# Nanobody mutations at the surface of a type III secretion chaperone

The surface covered by the nanobody combined helices and loops of a type III secretion system chaperone from Variovorax, possibly a single domain of that protein. Aromatic and aliphatic side chains made up much of it, with polar and charged residues alongside.

Target sequence: MVQDDDSTWTLAFESEVTVLILAEWAEEPARLVLSADIGTPPEGRAAQVHKTALSYNTLWRDTGGARIGMGGEEGDLLLVRELDPESVQGGEFARVLEQFAAVAQWWEGYVTSEEIAIPASAPALAHMAARI

Starting nanobody (VHH) sequence: QVQLQESGGGLVQAGGSLRLSCTTSGLTSGSYIMSWFRQAPGEEREFVGAILVLFDLTDYADSVKGRFTISRDNAKNTFYLQMNSLKTEDTAVYYCAAVSFLDGLFGGTAAYWGQGTQVTVSS

Predicted structure:
């Protein structure tokens, strides 16, 4: 975790893919803003990826309050989530941050990959199969 | 409260086709990973296929690729498994299941299951 100025920190999340999360503690009004650069799609997938991102933005119940915009350094897509700082007190900040990181990592894979996989080929589906 | 109900199972001859339905209720979001599983007698439950409509993604077990297709009807809150070119090895109880997109990513345990529908493929 690196503090970039009085109100801004950069956090690195490392697994198979490293995701950098910018956390900004804004004032007036008090807000916590998380953002992550999720990259730029290959030329042949750009229209599909952008359409999916716009559709994702309309499903606020499924996004956890996150949204996708274009505005990274090279015109990359950004995943952004804005929160009430009071809603993330105690252990809740760590949970929110872990969720945001997982979503950002998956989105980066979806945006930049020629190969696309459902997250449910992951542990959740394996657990579903094992529970019988 | 989420409920899933399979239907459309039955007896079919090898080489035939059958369409299973999974009717859903109580899903409050539009982004679930909807899956089909099957279990033959004396065997562990195996993955058949899944759909995540929001991202236009499907995945199928190798044993059914090219023969089975998952689709949905939003108006009826129903997901389908179209099974073509059926083999005797496809005989099993078929289950539909759902997990939210976020739970799929974060590894949550909020999975919902139907009761199953029997498919029997005779030679």
């Amino acid at each position: 975790m690196v503090q970039d100025d009085d109100s801004t920190w950069t956090l690195a999340f490392e697994s198979e893919v490293t995701v950098l999360i910018l956390a900004e503690w804004a004032e007036e009004p008090a807000r916590l803003v998380l953002s992550a650069d999720i990259g730029t799609p290959p030329e042949g997938r750009a229209a599909q990826v952008h359409k999916t991102a716009l559709s994702y933005n309309t499903l606020w119940r499924d996004t956890g309050g996150a949204r996708i915009g274009m505005g990274g350094e090279e015109g990359d897509l950004l995943l952004v989530r804005e929160l009430d700082p009071e809603s993330v007190q105690g252990g809740e900040f760590a949970r929110v941050l872990e969720q945001f990181a997982a979503v950002a990592q998956w989105w980066e894979g979806y945006v930049t990959s020629e190969e696309i996989a459902i997250p449910a080929s992951a542990p959740a589906l394996a657990h579903m199969a094992a529970r019988i | 409260q989420v409920q899933l109900q399979e239907s459309g199972g039955g007896l079919v001859q090898a080489g035939g086709s059958l369409r299973l339905s999974c009717t859903t209720s109580g899903l409050t979001s539009g982004s679930y990973i909807m899956s089909w599983f099957r279990q033959a007698p004396g065997e562990e439950r195996e993955f058949v296929g899944a759909i995540l409509v929001l991202f236009d993604l499907t995945d199928y077990a190798d044993s059914v690729k090219g023969r089975f297709t998952i689709s949905r009807d939003n108006a009826k809150n129903t997901f389908y498994l179209q099974m073509n070119s059926l083999k005797t090895e496809d005989t099993a109880v078929y289950y539909c299941a759902a997990v939210s997109f976020l739970d799929g990513l974060f590894g949550g345990t909020a999975a919902y299951w139907g009761q199953g529908t029997q498919v029997t493929v005779s030679s």

All structures were computed, and every statement about binding is a prediction from a modelled interface rather than a measurement. Residues are numbered sequentially along each chain, without an antibody numbering scheme. Each variant was built on and compared with the incumbent, the best design up to that point.

## S31H

Binder Ser31, in CDR1, hydrogen-bonded through the backbone with target Asp62. Histidine at this position gave a far poorer predicted binder, which could not be placed reliably on the target. The imidazole ring may have been too bulky beside this target loop.

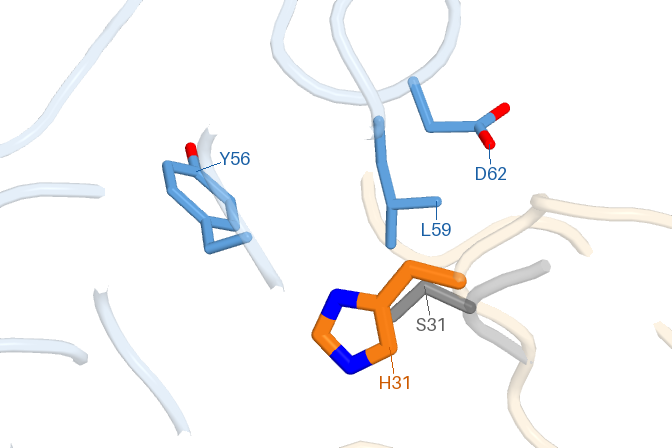
S31H near target Tyr56, Leu59 and Asp62, with the old side chain in gray, the new one in orange and target residues in blue. Only one of the repeated predictions is pictured each time, with dashes for its possible hydrogen bonds; some don't hold up in repeat predictions, and the text doesn't count them.

## S35T

Ser35 of CDR1 only grazed target Leu125. The threonine variant ranked far worse, and its binding position was uncertain. So marginal a contact does not explain the loss; the β-branched side chain may have disturbed the nanobody's own packing.

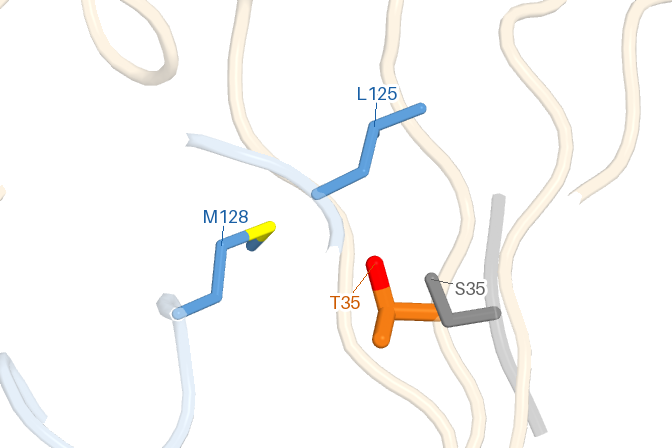
S35T with target Leu125 and Met128.

## G104A

In CDR3, Gly104 lay just within reach of target Pro119 and Ala124. Alanine left the modelled interface essentially unchanged. It brushed target Pro119 and Ala120, while new contacts elsewhere, including a hydrogen bond from binder Ser29 to target Arg61, brought no net benefit. A methyl group apparently fitted here.

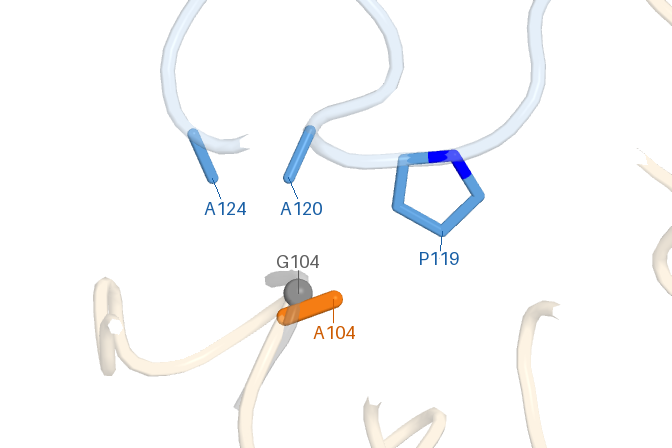
G104A with target Pro119, Ala120 and Ala124.

## L54S

Leu54 of CDR2 nestled against target Ser55, Tyr56 and Leu59. With serine in its place, the nanobody was predicted to bind far worse. No dependable model of the complex emerged. A short, polar side chain probably could not replace leucine's hydrophobic cover of the tyrosine ring and neighbouring leucine.

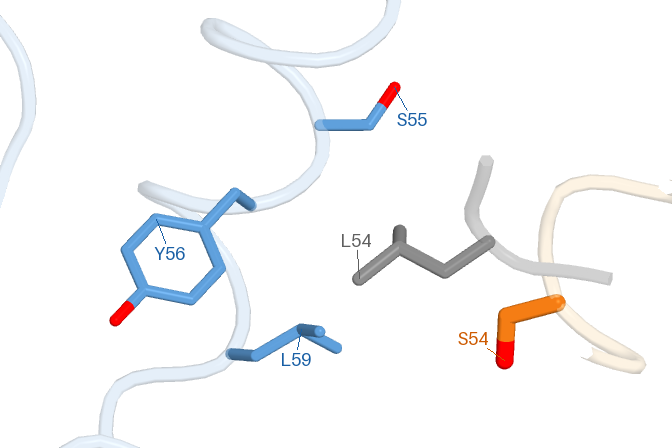
L54S with target Ser55, Tyr56 and Leu59.

## V99P

Val99 of CDR3 rested against target Met128. The modelled interface deteriorated sharply with proline, leaving the binding position in doubt. Proline restricts the backbone and lacks an amide hydrogen, so it may have distorted the base of CDR3.

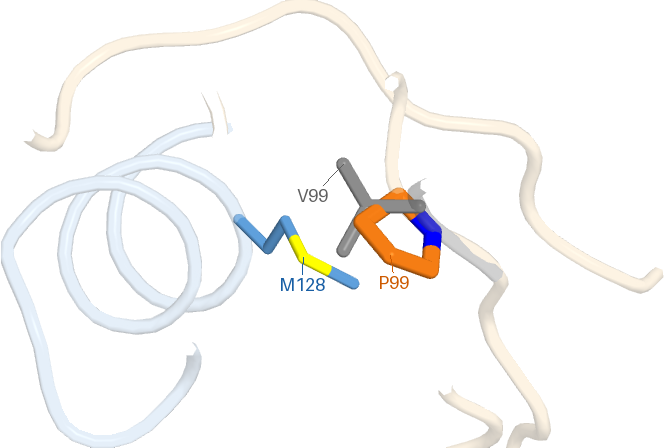
V99P with target Met128, the variant laid onto the earlier design's pose.

## T58S

Thr58 in CDR2 made only glancing contact with target Ile118. The serine variant ranked about level with the incumbent. It kept the same faint contact, suggesting that the threonine methyl group contributed little.

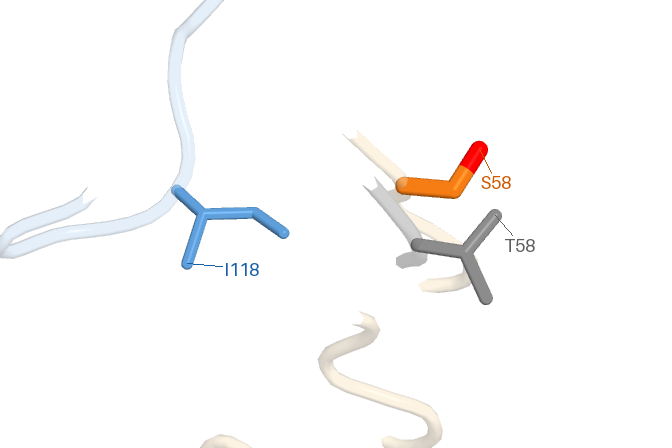
T58S with target Ile118.

## I33V

Binder Ile33, in CDR1, lay against target Ile118. Shortening it to valine made little difference to predicted binding. The pose shifted, bringing Val33 against target Leu125, Met128 and Ala129. Binder Leu52 lost target Ile118, while binder Phe47, Ala50 and Phe101 gained contacts in the same stretch as Val33. One set of hydrophobic contacts seemed to substitute for another.

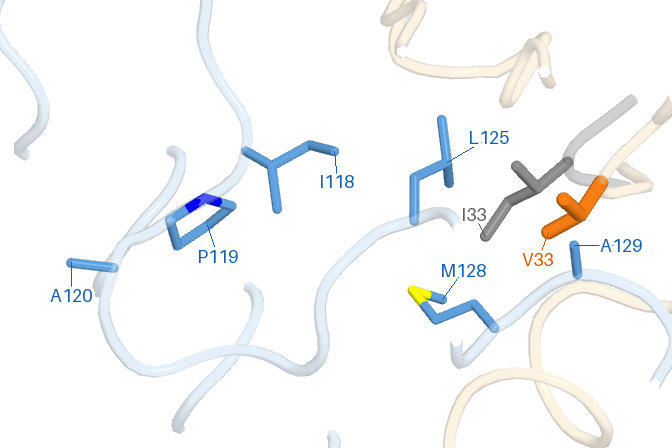
I33V with target Ile118, Pro119, Ala120, Leu125, Met128 and Ala129.

## S35G

Binder Ser35, at the fringe of target Leu125, was changed to glycine. The variant was a comparable predicted binder. Gly35 had no persistent target contact, although binder Phe101 reached target Tyr56 and binder Leu102 reached target Gln99. The serine hydroxyl thus appeared dispensable.

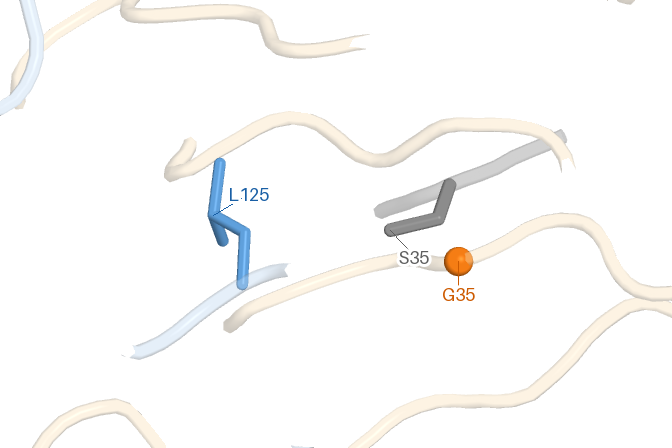
S35G with target Leu125.

## F106W

Phe106 of CDR3 leaned on target Glu98 and Gln99. Tryptophan was expected to give neither a stronger nor a weaker binder. The indole touched Gln99 but not Glu98, and the larger ring seemingly had little to gain from these polar neighbours.

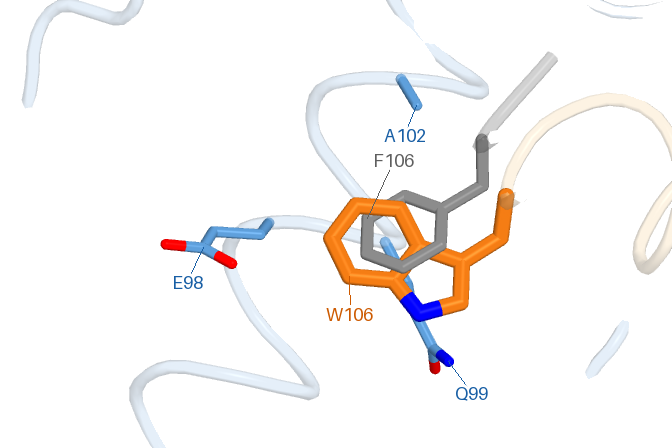
F106W with target Glu98, Gln99 and Ala102.

## F106L

The same phenylalanine, beside target Glu98 and Gln99, was next replaced by leucine. This variant was a better predicted binder and became the incumbent. Leu106 retained Gln99, and the pose shifted so that binder Phe47 met target Ala126 and binder Leu102 also met Gln99. A smaller, nonaromatic side chain may have let the nanobody settle more favourably, although each added contact had also appeared in a neutral variant.

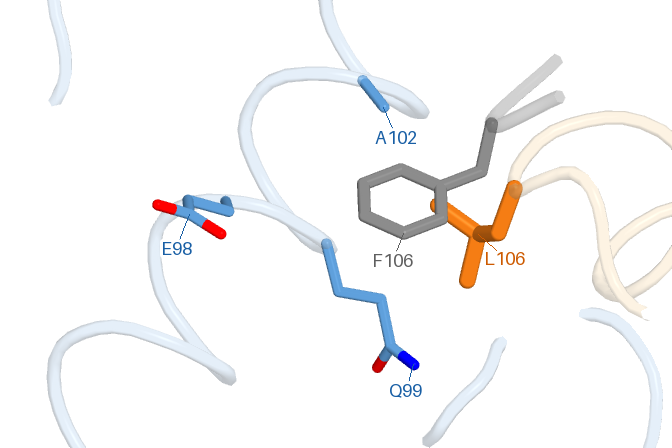
F106L with target Glu98, Gln99 and Ala102.

## G104V

In the F106L incumbent, binder Gly104 skimmed target Met128. The valine variant was expected to be a much weaker binder. Val104 pressed against target Ala124, and binder Phe37 and Ala111 gained target Met128, but binder Phe47 lost target Ala126. Since alanine had been tolerated in the starting design, valine's branched bulk may have strained the CDR3 loop.

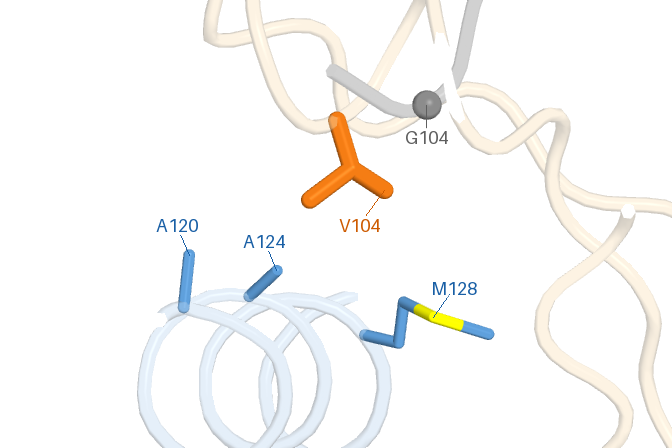
G104V with target Ala120, Ala124 and Met128.

## L102P

Leu102 of CDR3 sat against target Gln99. Substituting proline gave a variant that ranked worse. Pro102 still touched Gln99, and binder Phe101 gained target Val103. However, binder Thr28 lost target Arg61, and the backbone hydrogen bond between binder Ser31 and target Asp62 disappeared. Stiffening CDR3 may have altered how CDR1 met the target.

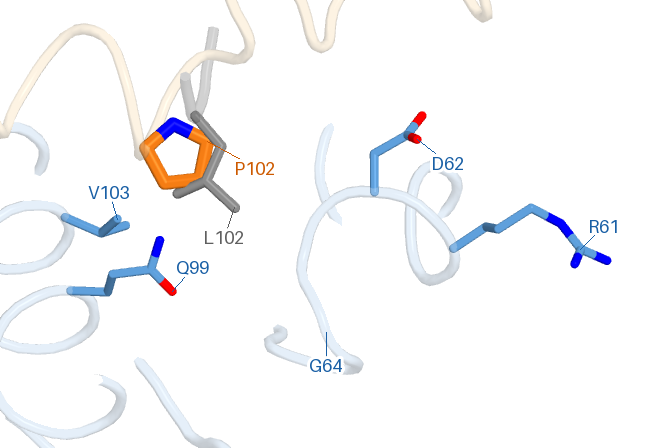
L102P with target Arg61, Asp62, Gly64, Gln99 and Val103.

## S31R

Binder Ser31, with its backbone hydrogen bond to target Asp62, was exchanged for arginine. The modelled interface deteriorated. Arg31 touched target Leu59 and formed a salt bridge with Asp62, but it also approached positively charged target Arg61, which binder Thr28 no longer contacted. Bulk, as suspected for histidine, together with charge repulsion probably outweighed the salt bridge.

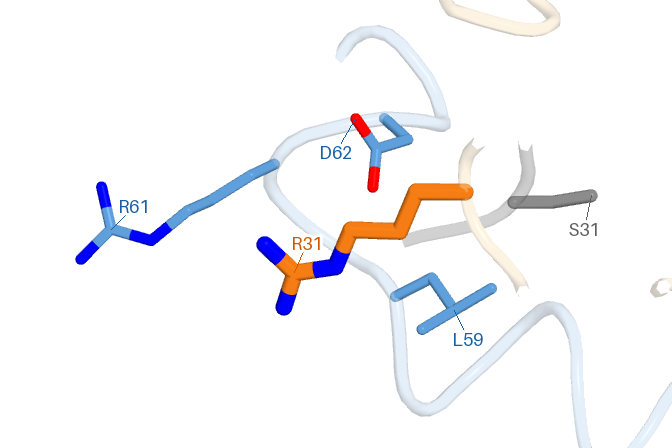
S31R with target Leu59, Arg61 and Asp62.

## G30R

Gly30 of CDR1 had only slight contact with target Leu59 and Asp62. Arginine here was predicted to bind about as well. Arg30 lay against target Asp62 and the like-charged Arg61, and binder Ser29 gained hydrogen bonds to target Trp60 and the Arg61 backbone. Binder Thr28, Phe47 and Leu105 lost target Arg61, Ala126 and Ala102, respectively. Gains and losses apparently cancelled.

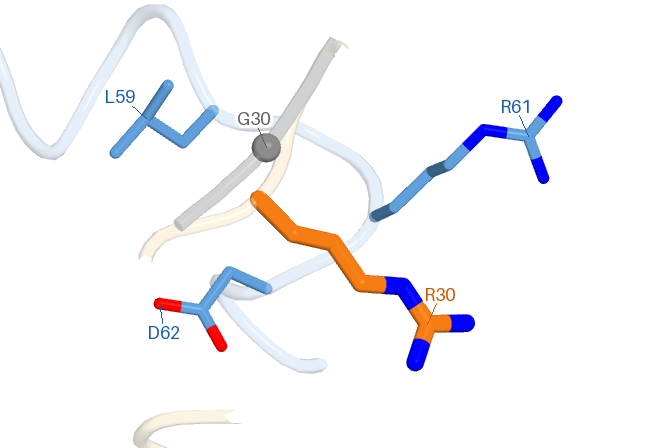
G30R with target Leu59, Arg61 and Asp62.

## S35N

Binder Ser35, by then lightly touching target Ala129 and Ala130, was mutated to asparagine. The ranking hardly moved. Asn35 contacted target Ala122, and binder Val99 gained target Leu125, while binder Phe47 lost target Ala126. With both glycine and asparagine tolerated, the earlier threonine result more likely reflected β-branching than size alone.

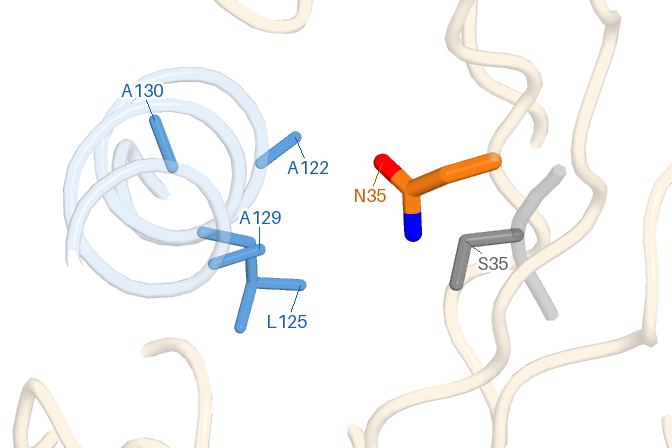
S35N with target Ala122, Leu125, Ala129 and Ala130.

## I51D

Ile51 of CDR2 scarcely reached target Leu125. Aspartate produced a far poorer predicted binder. Asp51 held no lasting target contact, and the pose shifted, separating binder Thr28 from target Arg61 and binder Leu105 from target Ala102, despite new CDR1 contacts with target Asp62. This isoleucine usually faces the nanobody core, so a buried charge may have unsettled CDR2.

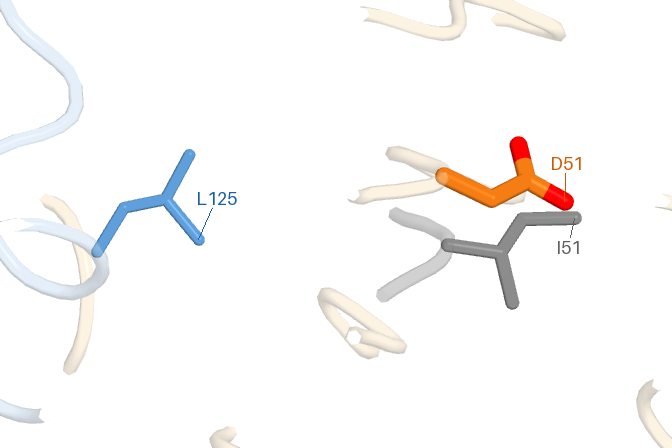
I51D with target Leu125.

## T28N

Thr28, in CDR1, rested on target Arg61. The modelled interface improved with asparagine, and this variant became the incumbent, retaining F106L. Asn28 itself only brushed target Leu59. Binder Ser31 now lay against target Asp62, trading its backbone hydrogen bond for a side-chain one, and binder Trp113 reached target Ile132. Any benefit was probably indirect, and the contacts do not single out a cause.

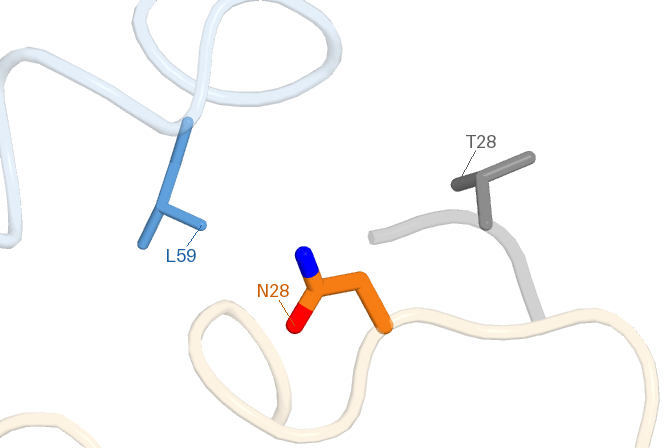
T28N with target Leu59, the old binder laid onto the new pose.

## S31A

In the new incumbent, binder Ser31 touched target Leu59 and Asp62 and hydrogen-bonded to the latter. Alanine gave an equivalent predicted binder, so serine was retained. Ala31 stayed against Asp62 without the hydrogen bond. Considered with histidine and arginine, this suggested that small size mattered more than the hydroxyl.

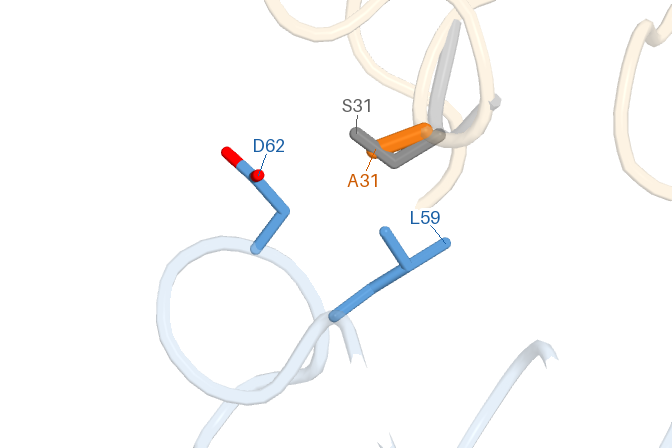
S31A with target Leu59 and Asp62.

## The final design and the target's preferences

The best design carried T28N and F106L. It ranked better than the starting nanobody, and its predicted interface was of moderate confidence.

Final nanobody sequence: QVQLQESGGGLVQAGGSLRLSCTTSGLNSGSYIMSWFRQAPGEEREFVGAILVLFDLTDYADSVKGRFTISRDNAKNTFYLQMNSLKTEDTAVYYCAAVSFLDGLLGGTAAYWGQGTQVTVSS

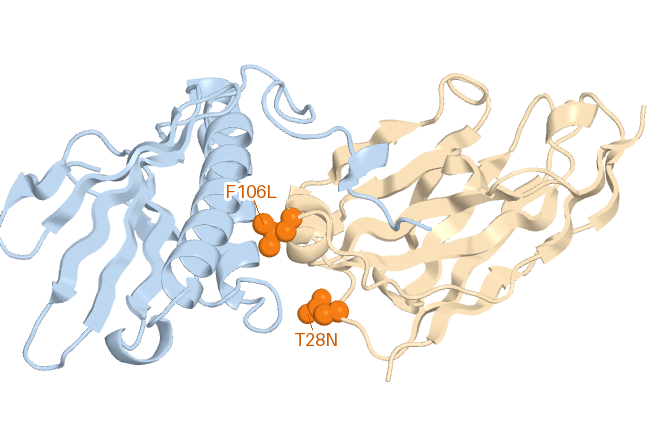
The whole final complex, with the target in pale blue, the binder in pale orange and the side chains that differ from the start as orange spheres.

The predictions favoured a largely hydrophobic binding face. In CDR2, Leu54 covered target Thr52, Ser55, Tyr56 and Leu59, and Phe55 met target Trp106, Trp107 and Tyr110. Binder Leu52, Leu57, Phe101 and Leu105 also gathered around target Trp106. The target's C-terminal stretch, from Leu125 to Ile132, lay against binder Ile33, Val99 and framework residues Phe37, Phe47 and Trp113, while binder Asp59 hydrogen-bonded to the Leu125 backbone. Of these binder positions, only 33, 54 and 99 were varied, so the importance of the others was inferred from contacts alone.

At the binder's tested positions, the predictions favoured a sizeable nonpolar side chain at 54, isoleucine or valine at 33, leucine over aromatics at 106 and asparagine over threonine at 28. Small residues suited position 31 (serine or alanine) and position 104 (glycine or alanine). They disfavoured bulky residues at 31, even one forming a salt bridge, as well as threonine at 35, aspartate at 51, serine at 54, valine at 104 and proline at 99 or 102. Several of the largest predicted losses arose where the original residue hardly touched the target, suggesting that preserving the nanobody's own shape mattered alongside covering the hydrophobic surface.